Nanobody variants against a Peribacillus DUF1878 family protein

The target was a DUF1878 family protein from Peribacillus: MNQEEKIKELEYELFLLKHAFFKLQASMAPNLKSRYYELLSHGFTEQEVSELDRFFMWVYGTKNYPTKEEMRKKMADIKNMEMEELHIASVKKILLAYQADGVFPVIDFILEDFQNVDVNTEK

The starting nanobody, numbered sequentially rather than by an antibody scheme, was: QVQLVETGGGLVQPGGSLRLSCTASGFSVRLSNLYWVRQAPGKGLEWLSEIKRIEGETSYADSVKGRFTISRDNAKNTLYLQMNSLQPDDTAVYFCAKLNPALMSFDPSGFHWGQGTQVTVSS

Here is the predicted structure of the unmutated complex.
Amino acid sequence: MNQEEKIKELEYELFLLKHAFFKLQASMAPNLKSRYYELLSHGFTEQEVSELDRFFMWVYGTKNYPTKEEMRKKMADIKNMEMEELHIASVKKILLAYQADGVFPVIDFILEDFQNVDVNTEK
Amino acid sequence: QVQLVETGGGLVQPGGSLRLSCTASGFSVRLSNLYWVRQAPGKGLEWLSEIKRIEGETSYADSVKGRFTISRDNAKNTLYLQMNSLQPDDTAVYFCAKLNPALMSFDPSGFHWGQGTQVTVSS
């Protein structure tokens, strides 16, 4: 079996595993607030997570917090997406998951501009 | 989208006073560090004053300290610059500015700018 065939096989196994996991999560832990769950759910790569974490550190160090639209734009840019493809509710869900993990104190200050954003407007 | 609109510029005699306004939209002035900056003809940018987010701590360049006062009205989402004891060398275009943290830069290109308002001090 060559590397290309092995990679395709692994990709299909990951696809099955991810879908089984999301079904289990929806059934048994619908209110899960986990950074890794949200990153997986939105398809973040290791590079994209590193960029996002670096951004959070820069914001914390400078105390210049993004608006909710600046945060949405930044996250969309990191993901190489159009801003319209990344709903503001999804941005807040990711931030709340980061807050729950407690690794980045800056999240509390960023979330001050998200108080009127409803996370229940999309999954 | 962040927008800043300066008003209140005009012609004033030496020793006179003027109040500039900067109407903000797309963000909360209370949650942002905000700046007044001027550019005299043929010169670079001069950063005049800062008001910090939340507590509203202020600071001033030596050239305007004691003569200019930065303030804000959070309910009107508006920033102000009260300019007293104006002299001919205060003639400039005056801008309000807000950092765009997504650009991770303190260079002028890292800020949102208004269009500016002309202040001319002449007898």

All structures and binding outcomes described here were computed, and none was measured.

Step 1, Met104→Tyr + Phe106→Gln in the nanobody's CDR3, was predicted to diminish binding sharply. Met104 had rested against target Phe55 and Trp58, and Phe106 against target Trp58 and Thr62, whereas the variant could not be placed reliably. A rigid ring and a polar amide may have suited this largely aromatic helix face poorly, though their effects could not be separated. The starting sequence remained the working design.

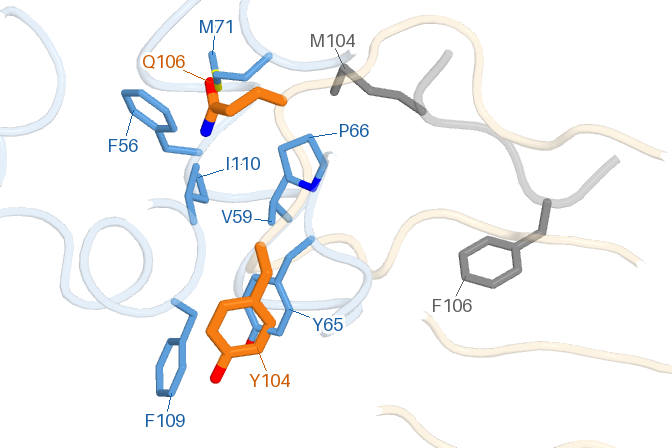
Met104→Tyr + Phe106→Gln overlaid on the earlier pose, with old side chains in gray, new ones in orange and target residues, including Phe56, Val59 and Tyr65, in blue. Dashes in these pictures mark polar contacts in a single prediction; the discussion ignores those that don't recur across predictions.

Step 2 made Ser32→Phe in CDR1, which was predicted to boost binding. The serine had no lasting contact, but the phenylalanine lay against target Tyr65, Pro66, Thr67 and Asp113. Its ring probably covered loop surface that serine was too small to reach, outweighing the loss of the contact between nanobody Phe27 and target Thr67. The mutation entered the working design.

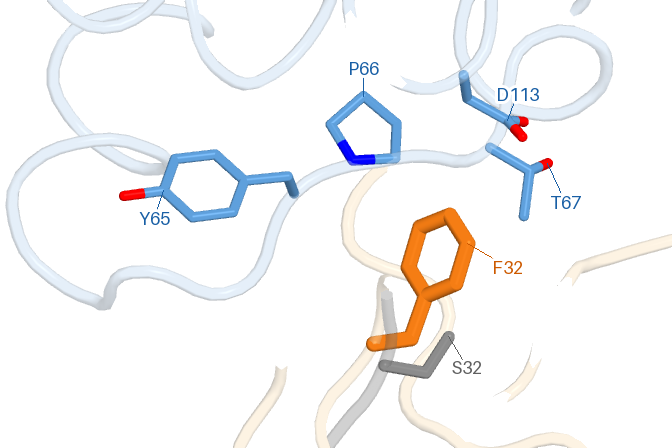
Ser32→Phe beside target Tyr65, Pro66, Thr67 and Asp113.

In step 3, Phe32→His + Phe106→Ser was predicted to diminish binding greatly, and was dropped. No dependable complex emerged. Histidine put a more polar ring where Phe32 had covered the target's Tyr65 to Thr67 stretch, while serine removed the bulk that had met target Trp58 and Thr62. Either loss of nonpolar surface could have been responsible.

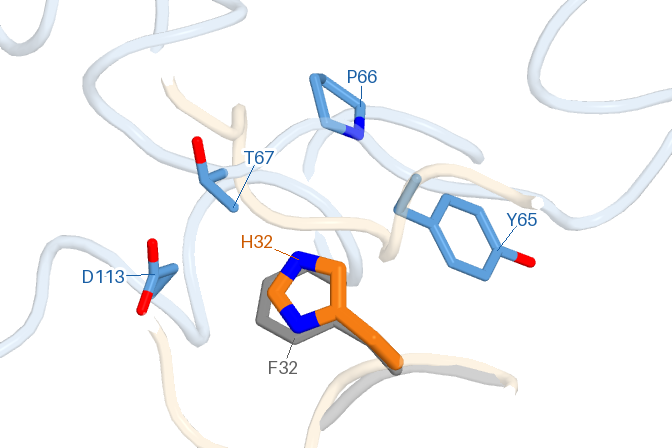
Phe32→His superimposed on the earlier pose, with target Tyr65, Pro66, Thr67 and Asp113.

Step 4 tried Asn100→Glu in CDR3, and this was predicted to diminish binding severely. The neutral asparagine had sat against target Glu70; with glutamate, the nanobody's position became uncertain. Repulsion between neighbouring carboxylates was a plausible cause. Asn100 stayed.

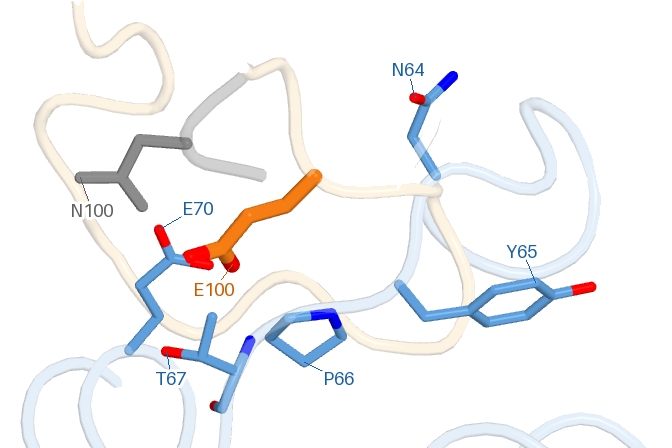
Asn100→Glu drawn on the earlier pose near target Asn64, Thr67 and Glu70.

Leu31→Trp + Pro101→Arg, step 5, was predicted to diminish binding by a wide margin. Leu31 in CDR1 had touched target Asp113, and Pro101 in CDR3 had nestled against target Asn64, Tyr65 and Pro66. Both replacements were much larger and may have crowded the interface, but there was no trustworthy structure to confirm this. Neither was kept.

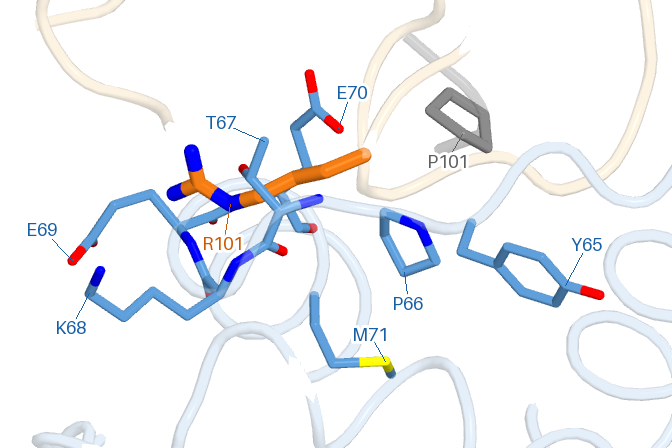
Pro101→Arg overlaid on the earlier pose among target Tyr65, Pro66, Glu70 and Met71.

Step 6 combined Leu31→Gln + Arg53→Phe and was predicted to diminish binding strongly. Arg53 in CDR2 had lain along target Tyr65 and formed a salt bridge with target Glu112. Phenylalanine could not supply that charge, and glutamine altered the side chain next to target Asp113. The variant was set aside, and without a credible binding geometry the missing charge remained only a possible explanation.

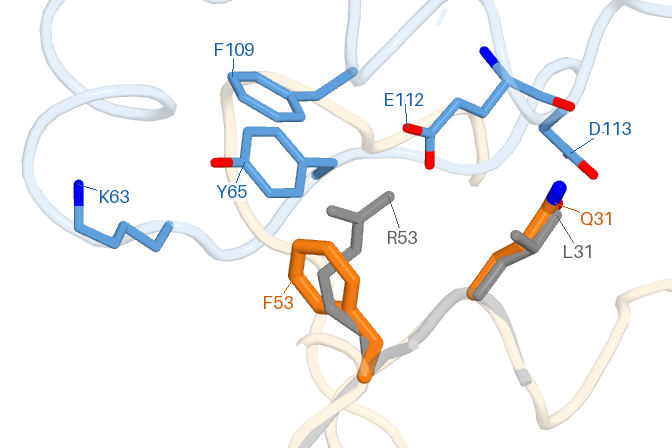
Leu31→Gln + Arg53→Phe shown on the earlier pose with target Tyr65, Phe109, Glu112 and Asp113.

At step 7, Phe32→Arg + Lys98→Asn was predicted to diminish binding steeply. The pair removed both the ring on the target's Tyr65 to Thr67 stretch and the CDR3 lysine that had formed a salt bridge with target Glu70. Either loss might have explained why the variant found no convincing placement. The working design was unchanged.

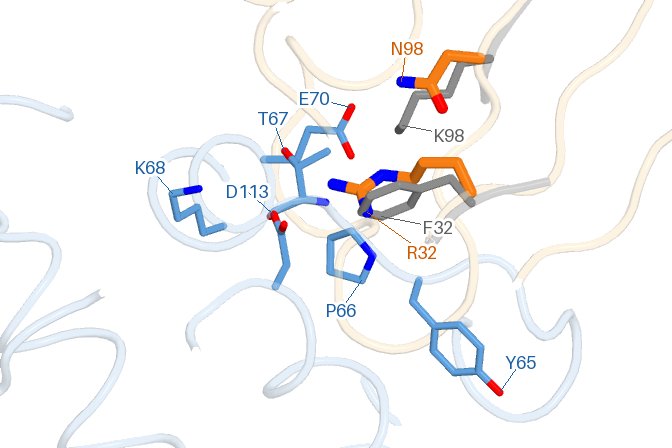
Phe32→Arg + Lys98→Asn superimposed on the earlier pose near target Tyr65, Thr67, Glu70 and Asp113.

Step 8, His112→Gly in CDR3, was predicted to diminish binding greatly. The histidine had made a hydrogen bond to target Glu70, and without it the complex could not be modelled with confidence. Glycine had no side chain to offer that bond and may also have loosened the base of the loop. His112 was retained.

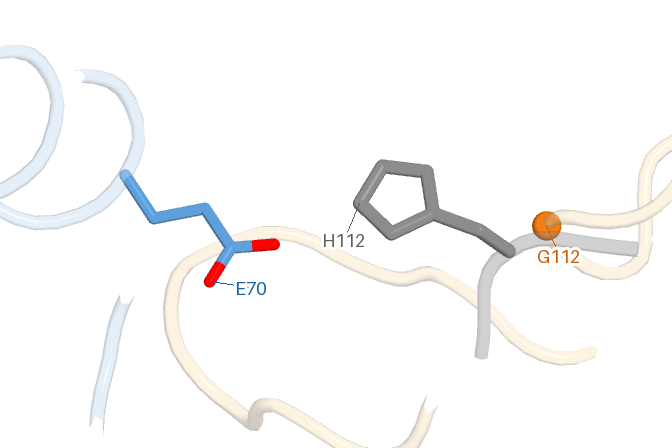
His112→Gly drawn on the earlier pose opposite target Glu70.

In step 9, Arg53→Met + Phe106→Ser was predicted to diminish binding sharply. Methionine kept a long side chain but lacked the charge that had paired with target Glu112, and serine was probably too small to cover target Trp58 and Thr62. The bound arrangement was left unresolved, as was each mutation's share of the loss. Both were discarded.

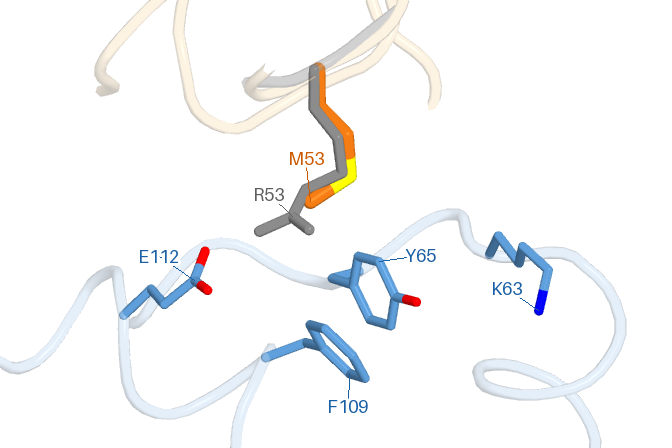
Arg53→Met overlaid on the earlier pose with target Lys63, Tyr65, Phe109 and Glu112.

Step 10 introduced Leu99→Pro + Phe106→Leu in CDR3, a pair predicted to boost binding. Leu99 had contacted target Trp58 and Asn64, while proline met only Asn64. Leu106 kept the phenylalanine's contact with target Trp58 but not with Thr62. These reduced contacts did not explain the gain. Proline may have stiffened the loop in a useful shape, although neither mutation was tested alone. Both were carried forward.

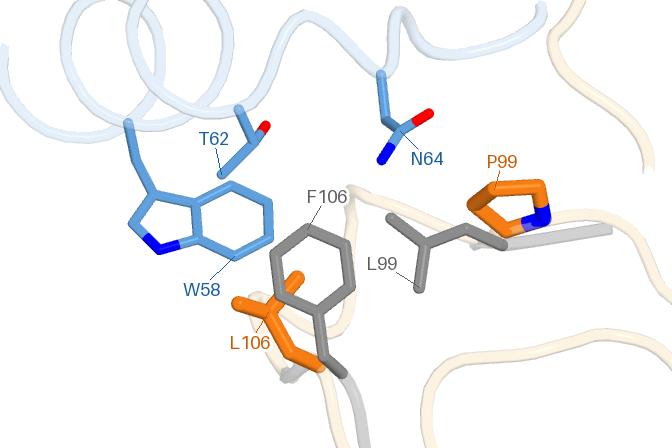
Leu99→Pro + Phe106→Leu beside target Trp58, Thr62 and Asn64.

Ala102→Val + Ser105→Lys followed in step 11 and was predicted to boost binding. In CDR3, valine preserved alanine's backbone hydrogen bond to target Lys74 and its contact with Glu70, while its packing moved from Lys74 to Lys73. Lys105, like the serine before it, only grazed target Trp58. Elsewhere, nanobody Pro101 reached target Phe55 and nanobody Leu106 reached target Thr62, while Asn33 lost its hydrogen bond to target Asn64 and Asn100 eased away from target Glu70. The pair may have settled CDR3 more snugly against the helices, and it joined the working design.

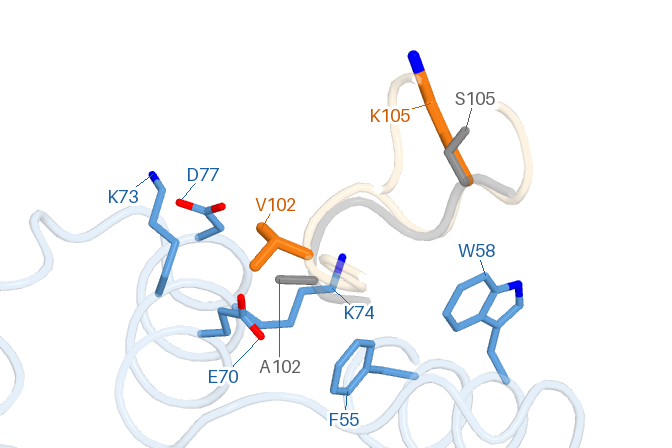
Ala102→Val + Ser105→Lys with target Trp58, Glu70, Lys73 and Lys74.

Step 12, Tyr35→Gln + Arg53→Trp, was predicted to diminish binding severely and was not adopted. Tryptophan still lay against target Tyr65 and Phe109, as arginine did by this stage, but simple packing replaced the salt bridge to target Glu112. This suggested that bulk could not substitute for charge. However, Gln35 also gave up the CDR1 tyrosine's faint contact with target Asn64 and may have changed the support for nearby loops.

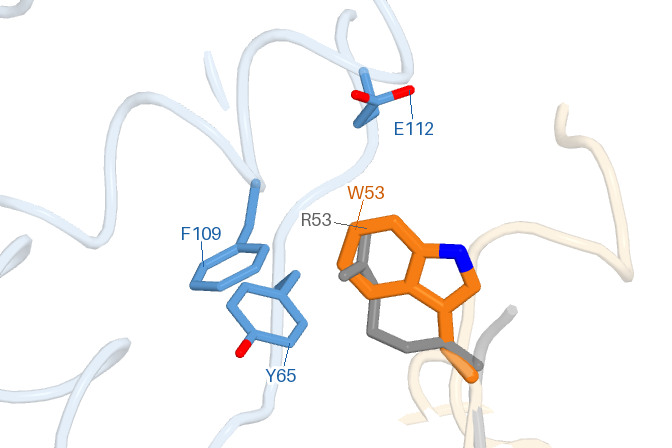
Arg53→Trp next to target Tyr65, Phe109 and Glu112.

For step 13, Val102→Tyr + Lys105→Tyr was predicted to diminish binding heavily, and no reliable placement was found. Valine had fitted against target Glu70 and Lys73 with its backbone bonded to Lys74, a space perhaps too tight for tyrosine. Lys105 had merely brushed target Trp58, but a ring there could also have disturbed CDR3. The working design kept Val102 and Lys105.

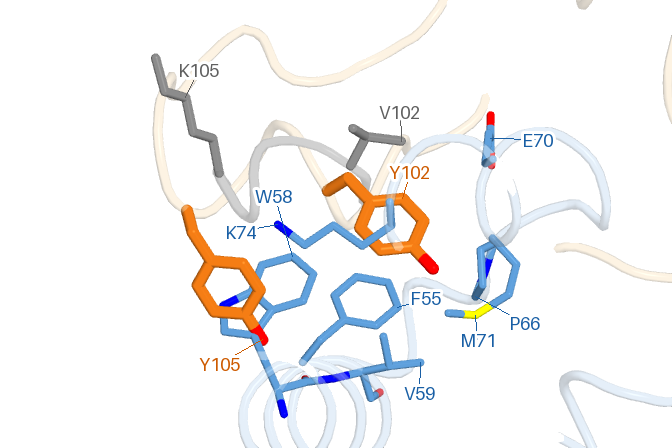
Val102→Tyr + Lys105→Tyr shown on the earlier pose near target Phe55, Trp58, Glu70 and Lys74.

Step 14 paired Phe27→Arg + Pro99→Met and was predicted to diminish binding greatly. Whereas Phe27 in CDR1 had hardly reached target Thr67, arginine formed salt bridges with target Glu69 and Asp113. Methionine kept proline's contact with target Asn64 and added Trp58. Yet the nanobody shifted, pulling its Leu31 off target Glu112 and Asp113 and its Phe32 off target Tyr65. The new contacts apparently did not repay that disruption, and the pair was rejected.

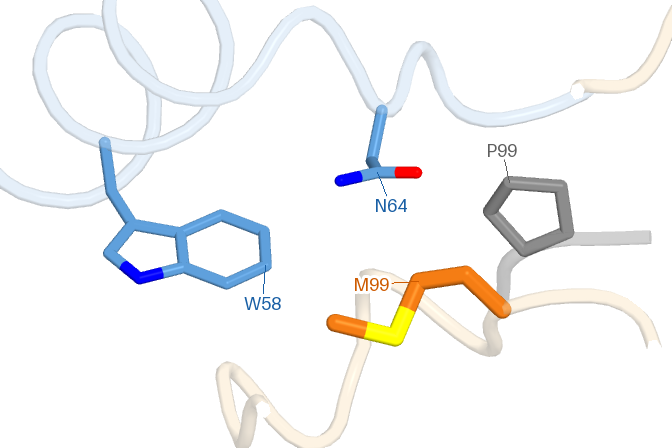
Pro99→Met beside target Trp58 and Asn64.

Asn100→His, in step 15, was predicted to diminish binding strongly. Histidine pressed against target Glu70, which the asparagine by then only skimmed, but neighbouring Pro101 lost its contact with target Tyr65. The larger side chain may have nudged CDR3 out of place, so size as well as charge could have mattered for glutamate earlier. Asn100 again stayed.

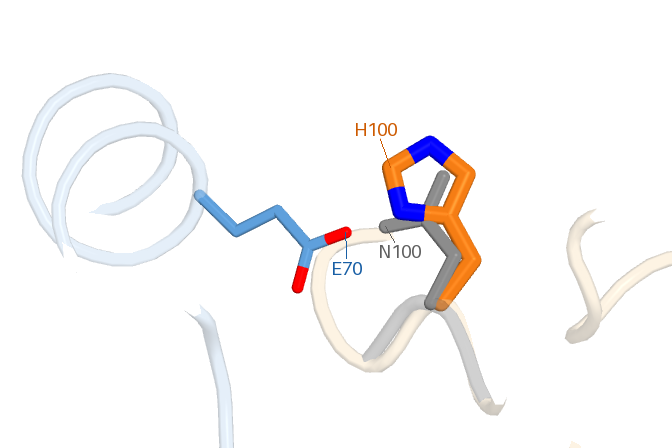
Asn100→His opposite target Glu70.

Step 16, Leu106→Ile, was predicted to leave binding about the same. Leucine had rested on target Trp58 and Thr62, and isoleucine touched both only lightly. The position appeared to tolerate a differently branched hydrophobic side chain, even with looser contact. The working design kept Leu106.

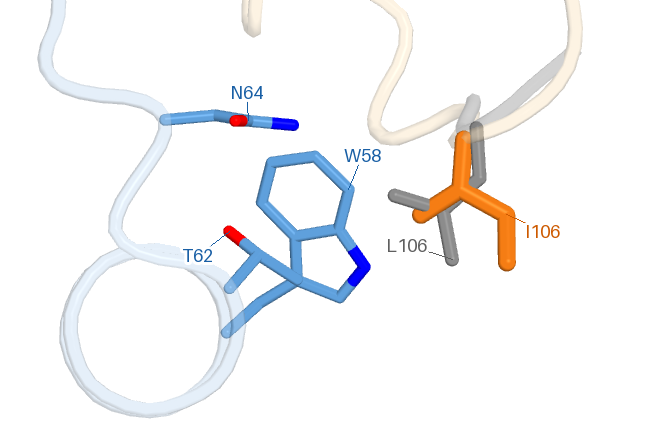
Leu106→Ile with target Trp58, Thr62 and Asn64.

The best design overall carried Ser32→Phe + Leu99→Pro + Ala102→Val + Ser105→Lys + Phe106→Leu. Together these mutations were predicted to boost binding greatly over the start, and the interface was modelled with confidence. Its sequence was: QVQLVETGGGLVQPGGSLRLSCTASGFSVRLFNLYWVRQAPGKGLEWLSEIKRIEGETSYADSVKGRFTISRDNAKNTLYLQMNSLQPDDTAVYFCAKPNPVLMKLDPSGFHWGQGTQVTVSS

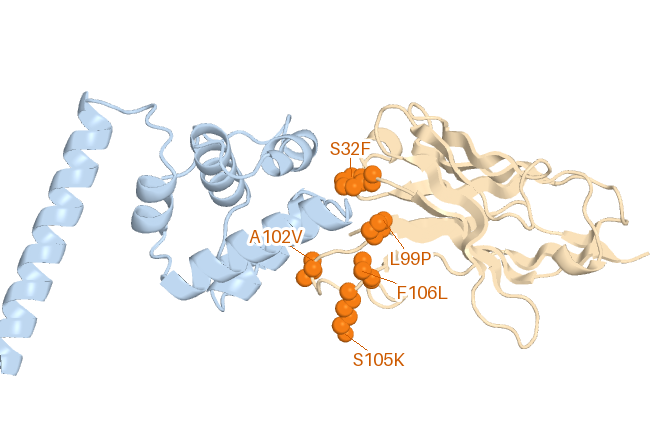
The whole final complex, with the target in pale blue, the nanobody in pale orange and side chains that differ from the start as orange spheres.

The predictions favored a binder that covered the target's Lys63 to Thr67 loop and the adjoining helices with well-fitted nonpolar side chains. The clearest case was phenylalanine at nanobody position 32, whose benefit was seen in isolation. Nanobody Pro99 and Pro101 also lay on that loop, and Asn33 bonded to its backbone. Met104 and a hydrophobic residue at 106, with leucine and isoleucine about equal, faced the helix around target Trp58. Compact Val102 sat by target Lys73 and Lys74, and Leu31 by target Glu112 and Asp113.

They also favored keeping partners for the target's acidic residues: Arg53 for target Glu112, and Lys98 and His112 for target Glu70, with a small, neutral Asn100 alongside. Single mutations argued against glutamate or histidine at nanobody position 100 and glycine at 112. Paired mutations argued, less directly, against polar residues at 32 or 106, loss of positive charge at 53 or 98, bulky residues at 101 or 102, and new contacts gained at the cost of moving CDR1 from its established packing.